Scientist: An exposed methionine sits among acidic residues on a helix of this target, a DUF4258 domain-containing protein from Bacillota. What shapes a minibinder's fit there?

Target: MWLENGTDTAGLNHIITEHADDFLNKGITQEQIPDYVMNALENGKIVGYQGRGTGRPIYEFTYNGEIHKVAITVGNNGFIVGANPK

Starting binder: DKKKRIKRFYKNFLKALAKAAEESESIRETVVKMFKYFVERLGRKRRLSPRLAKIAENIRKALENEPEAFIADPKALTKVIKEAAEALEEEEEE

Colleague: That is the target's M38. All structures and outcomes here are model predictions, untested by experiment. Mutations are always in the binder, and the residues they touch are the target's.

Scientist: Take N12->L + L17->I, in the first helix. N12 hydrogen-bonds to the G75 backbone, and L17 grazes target L12.

Colleague: The mutant ranks worse than the start, with no reliable pose. Leucine cannot make asparagine's side-chain hydrogen bond, which may contribute.

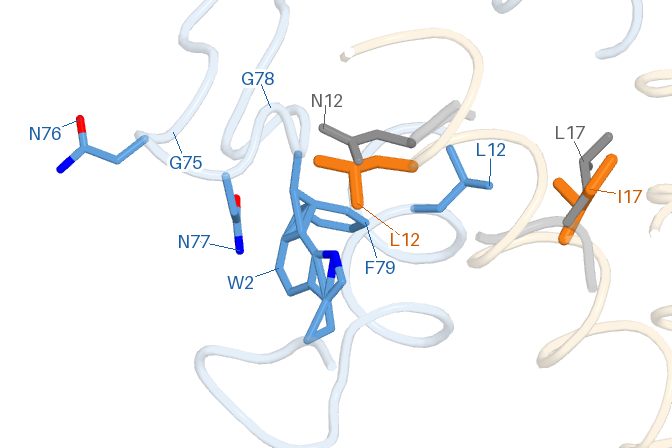
N12->L + L17->I near target G75 and L12, with old side chains gray, new ones orange and target residues blue. Each close-up shows one of several predicted models, with close polar atoms joined by dashes; the description keeps to bonds found in a majority of the models.

Scientist: And A16->N + K19->L + E23->I? A16 has no lasting contact, while K19 brushes D8 and E23 brushes N13.

Colleague: The calculation disfavors it. No dependable pose emerges, and such faint contacts don't explain why.

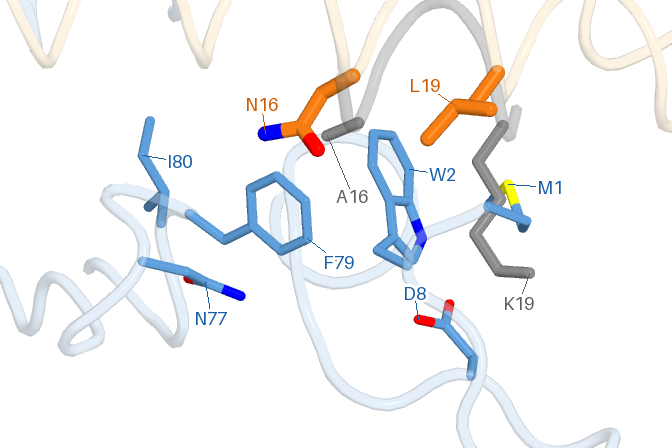
A16->N + K19->L near target W2, D8 and F79.

Scientist: What about K2->R + Y37->L? K2 hydrogen-bonds to the E42 backbone, and Y37, in the second helix, rests on D35.

Colleague: It comes out ahead and becomes the current lead. R2 bonds to the backbone of L41 and G44, while L37 touches Q32 and D35. Arginine's reach may help, but either mutation could be responsible.

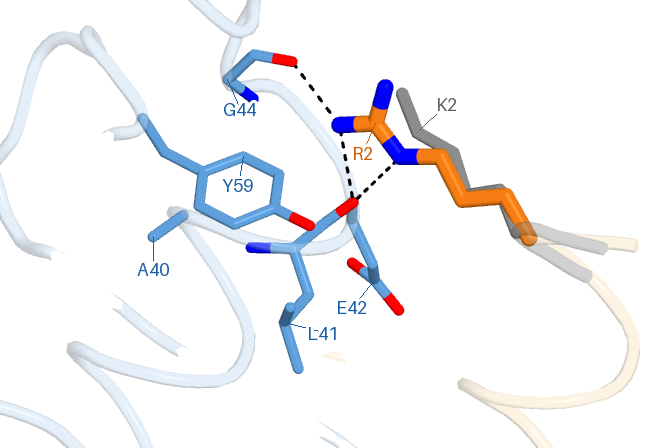
K2->R near target L41, E42 and G44, with the old binder laid onto the new pose.

Scientist: Then R2->A + I27->L? R2 has those backbone bonds, and I27, in a loop, now has no steady partner.

Colleague: The ranking holds level, so the lead stays. A2 loses contact while L27 meets W2 and L3, perhaps compensating.

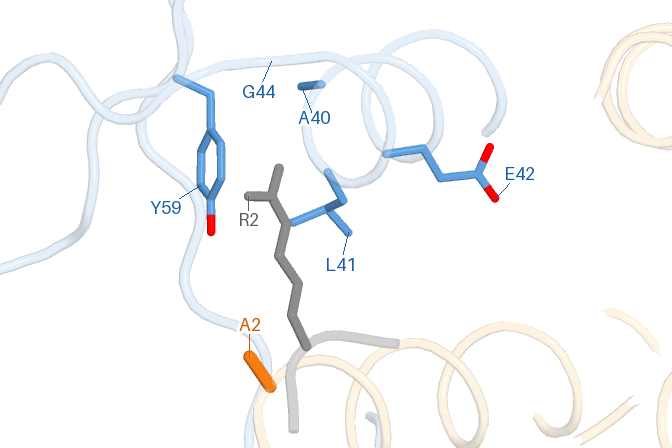
R2->A near target L41 and G44.

Scientist: How about I6->F + R8->E + E23->V? I6 lies against L41 and E42, R8 bonds to the N76 backbone, and E23 is free.

Colleague: It is predicted to diminish binding sharply, leaving no trustworthy pose. Crowding at position 6 or charge reversal at 8 could be responsible.

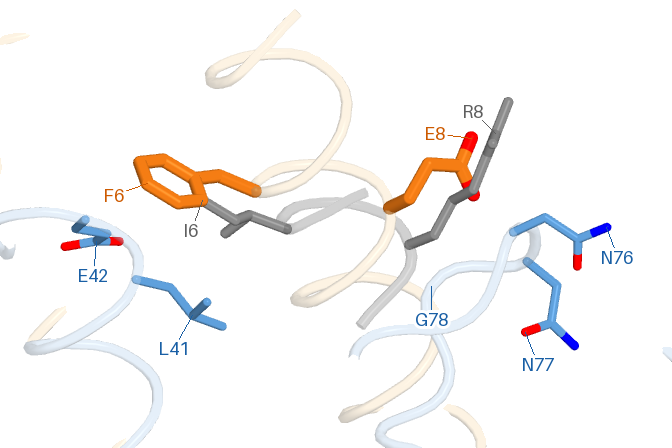
I6->F + R8->E near target L41, E42 and N76.

Scientist: And R2->I + R5->F? R2 bonds to the target's backbone, and R5 leans on N76.

Colleague: Predicted binding is essentially unchanged, and neither is kept. F5 spreads over L41, V74 and G78 to I80, while I2 grazes L41 and Y59. New packing may offset lost hydrogen bonds.

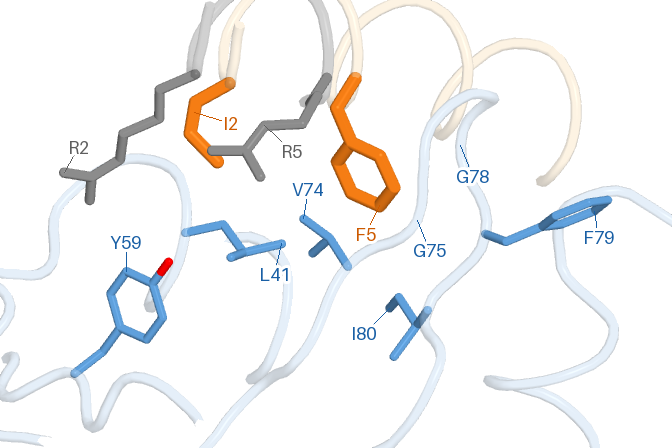
R2->I + R5->F near target L41, V74 and I80.

Scientist: What does F9->V do? The ring contacts target L12, V37, M38, L41 and I80.

Colleague: It is predicted to bind much more tightly and takes the lead. V9 touches M38, G78 and I80, while R2 gains a bond to the E42 backbone and R5 one to Y59. The ring was probably too bulky for the helix to settle well.

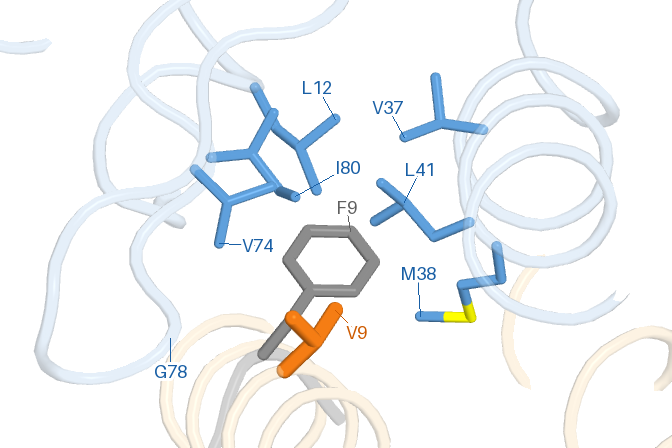
F9->V near target M38, G78 and I80.

Scientist: Then V9->I + F13->M? V9 has those contacts, and F13 covers target L12, P34 and M38.

Colleague: That comes out behind. I9 adds L41 and V74, but M13 loses M38, and hydrogen bonds from R2, R5 and R8 disappear. Extra bulk at 9 may displace the helix, though this pair cannot establish that.

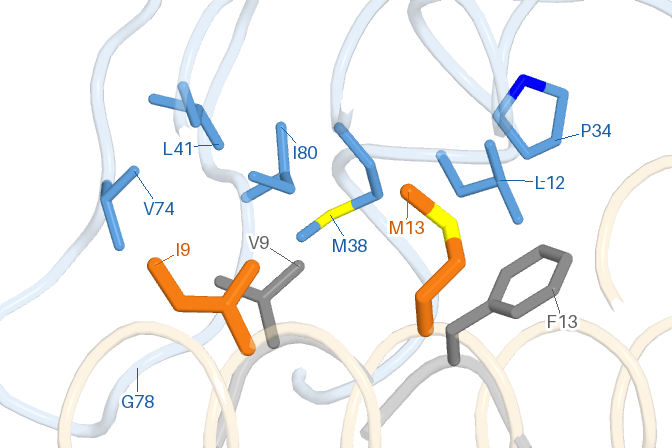
V9->I + F13->M near target L12, P34, M38 and L41.

Scientist: And F13->M + A20->I + S24->E? F13 sits as before, and neither A20 nor S24 holds a contact.

Colleague: The calculation favors it, making it the current lead. The pose shifts: M13 contacts target L12, P34, V37 and M38, I20 reaches L12 and N13, and E24 hydrogen-bonds to N13. Extending the interface plausibly helps, but no mutation earns sole credit.

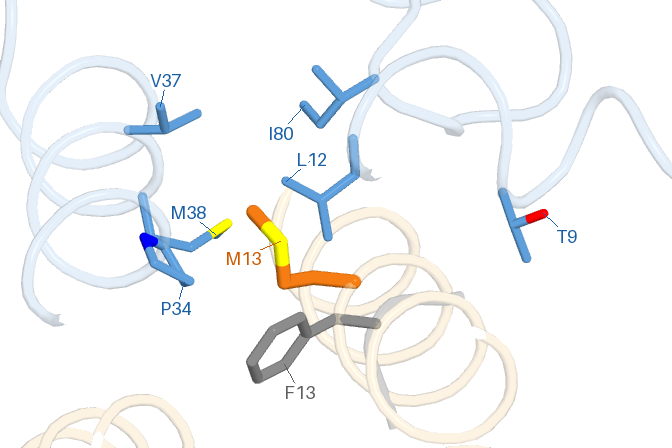
F13->M near target L12, P34, V37 and M38.

Scientist: What about F38->M, in the second helix? F38 lies over target P34, D35 and M38.

Colleague: It ranks about the same and isn't adopted. The new methionine retains target P34 and M38, suggesting that nonpolar cover matters more than the ring.

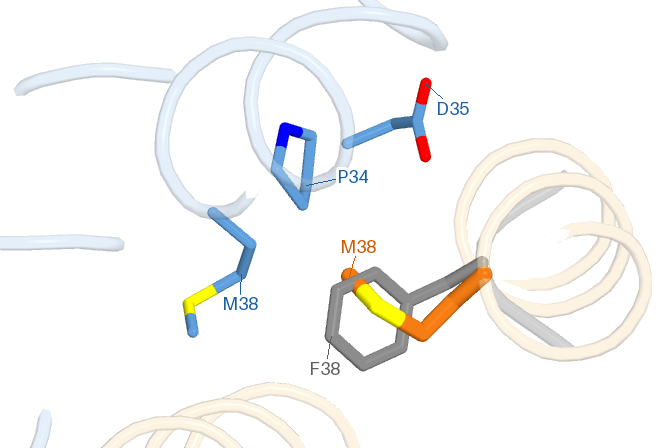
Binder F38->M near target P34, D35 and M38.

Scientist: Consider Y10->F + F38->Y + R41->K. Y10 hydrogen-bonds to E42, F38 covers that same patch, and R41 forms salt bridges with D35 and E42.

Colleague: It falls far behind in the prediction. F10 only grazes target M38, Y38 retains P34 and M38, and K41 bridges only to D35. Losing the links from both positions to E42 is a likely cause.

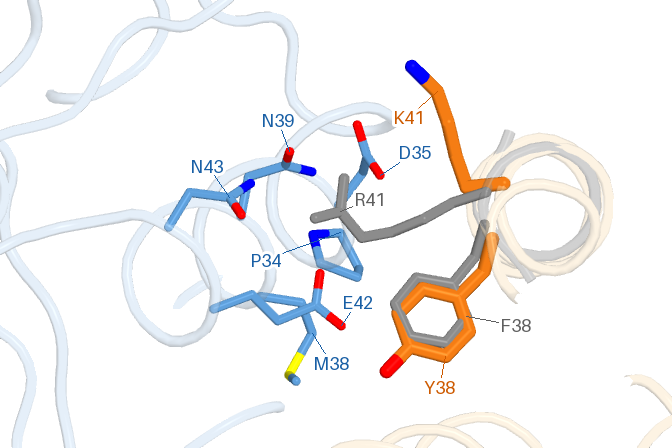
F38->Y + R41->K near target P34, D35, M38 and E42.

Scientist: And R8->K + K19->Q + M34->E? R8 skims the N76 loop, K19 touches T9, and M34 nestles among I16, Q30, E31 and P34.

Colleague: It ranks far worse, with no credible pose. I suspect the charge introduced at 34, although the mutations are confounded.

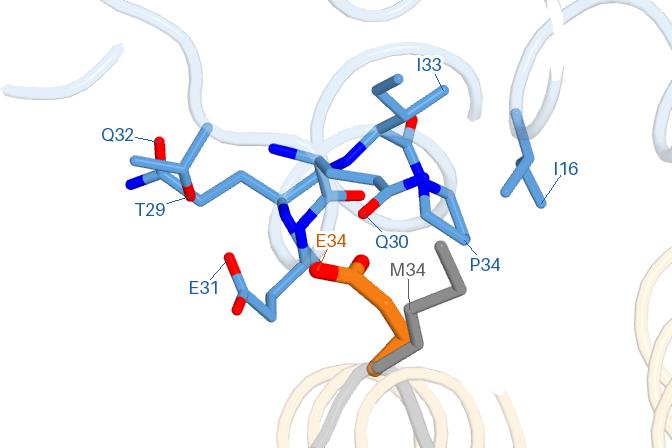
M34->E near target I16, E31 and P34, with the mutant laid onto the earlier design's pose.

Scientist: What of A16->G + K45->R? A16 now sits against T9 and L12, and K45, in a loop, pairs with E42.

Colleague: Weaker binding is predicted. R45 keeps the salt bridge, but G16 barely reaches the target. Glycine removes a packing methyl group and tends to destabilize helices, so it is the likelier cause.

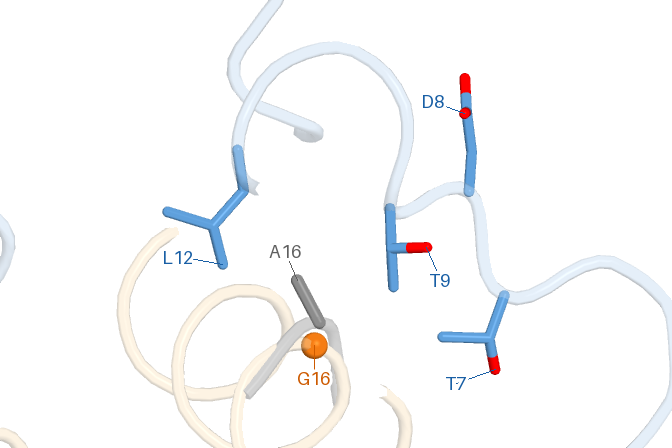
A16->G near target T7, T9 and L12.

Scientist: And Y10->F alone? The tyrosine touches target M38 and bonds to E42.

Colleague: It ranks worse. F10 still touches M38 but loses E42. Only the hydroxyl is removed, so its hydrogen bond appears to matter.

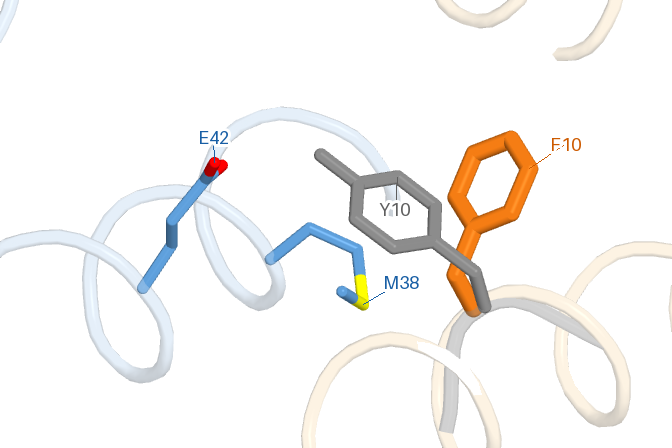
Y10->F near target M38 and E42.

Scientist: How about N12->F + K45->P? N12 now bonds to the backbone of N77 and G78, and K45 has its E42 salt bridge.

Colleague: The pair is disfavored by the calculation. F12 lies against D8 and N77 to F79 without those bonds, P45 loses contact, and E24 releases N13. Added packing apparently fails to replace the polar links.

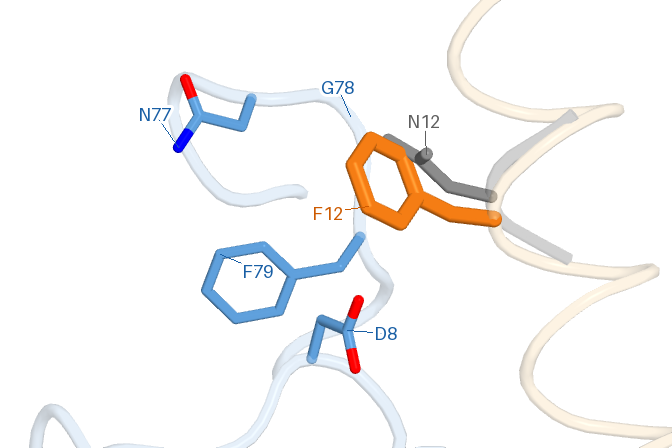
N12->F near target D8, N77, G78 and F79.

Scientist: What about M34->E by itself, where methionine meets I16, Q30, E31 and P34?

Colleague: Predicted binding drops steeply, and no convincing pose remains, so this mutation suffices for a large loss. A carboxylate would probably be costly to bury by I16 and P34, and repelled by E31.

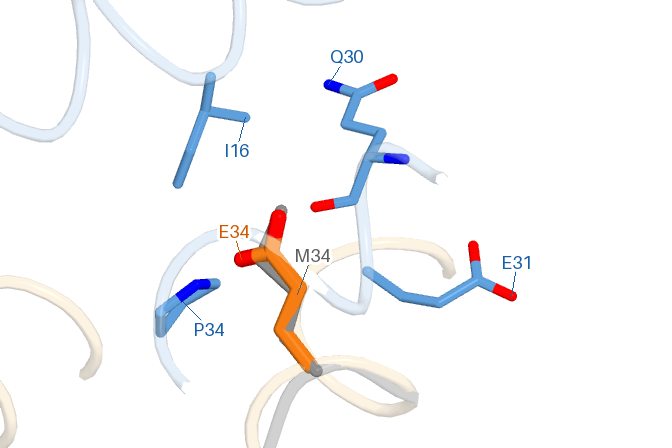
M34->E near target I16, Q30, E31 and P34.

Scientist: And F38->M + E86->K? F38 covers target P34, D35 and M38, while E86, in the fifth helix, has no steady contact.

Colleague: The prediction scarcely moves, and the lead stays. The methionine keeps only P34, and K86 finds no partner. R41 loses its E42 bridge, so the contacts don't explain the tie.

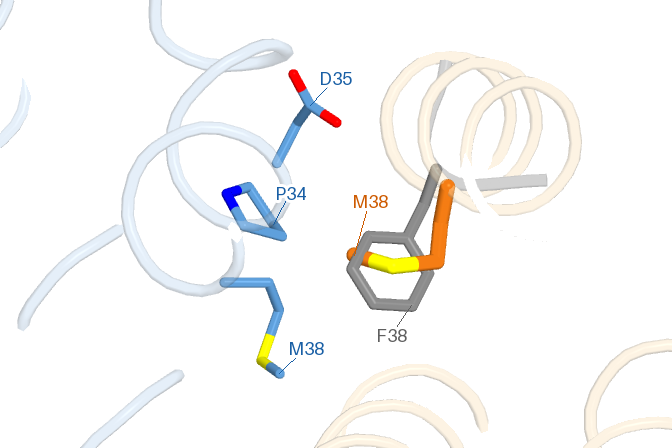
Binder F38->M near target P34, D35 and M38.

Scientist: What does R41->Y do? The arginine touches M38 and N39 while bridging D35 and E42.

Colleague: It is predicted to diminish binding. Y41 touches N39 and hydrogen-bonds to E42, but both salt bridges vanish. A neutral ring seems a poor substitute between acidic residues.

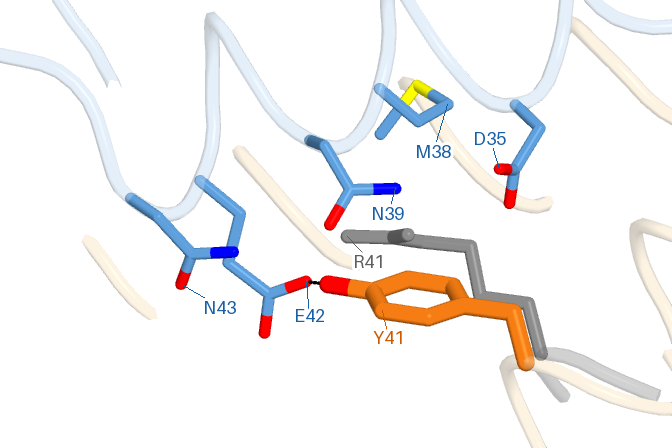
R41->Y near target D35, N39 and E42.

Scientist: Which design is best overall?

Colleague: The one carrying K2->R + F9->V + F13->M + A20->I + S24->E + Y37->L. It ranks far better than the start, with a confidently predicted interface.

Final binder: DRKKRIKRVYKNMLKALAKIAEEEESIRETVVKMFKLFVERLGRKRRLSPRLAKIAENIRKALENEPEAFIADPKALTKVIKEAAEALEEEEEE

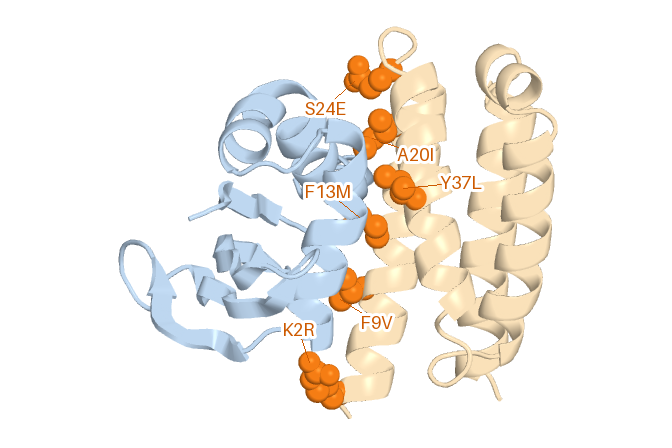
The final complex, with the target pale blue, the binder pale orange and side chains that differ from the start as orange spheres.

Scientist: So what does this target want?

Colleague: The predictions favor nonpolar cover for target L12, I16, P34, V37 and M38, ringed by polar partners. On the binder, that means compact valine at 9, methionine at 34, and phenylalanine or methionine at 38. M13, I20 and E24 are favored as a group, the latter two reaching target N13.

Binder Y10 and R41 suit the acidic edge, the hydroxyl meeting E42 and the arginine bridging D35 and E42. Keeping N12 against the target's loop backbone, A16 and K45 is supported only by combined mutations, while position 2 seems tolerant. The predictions argue against a bulky ring at 9, an acid at 34, and removing the hydroxyl at 10 or the charge at 41.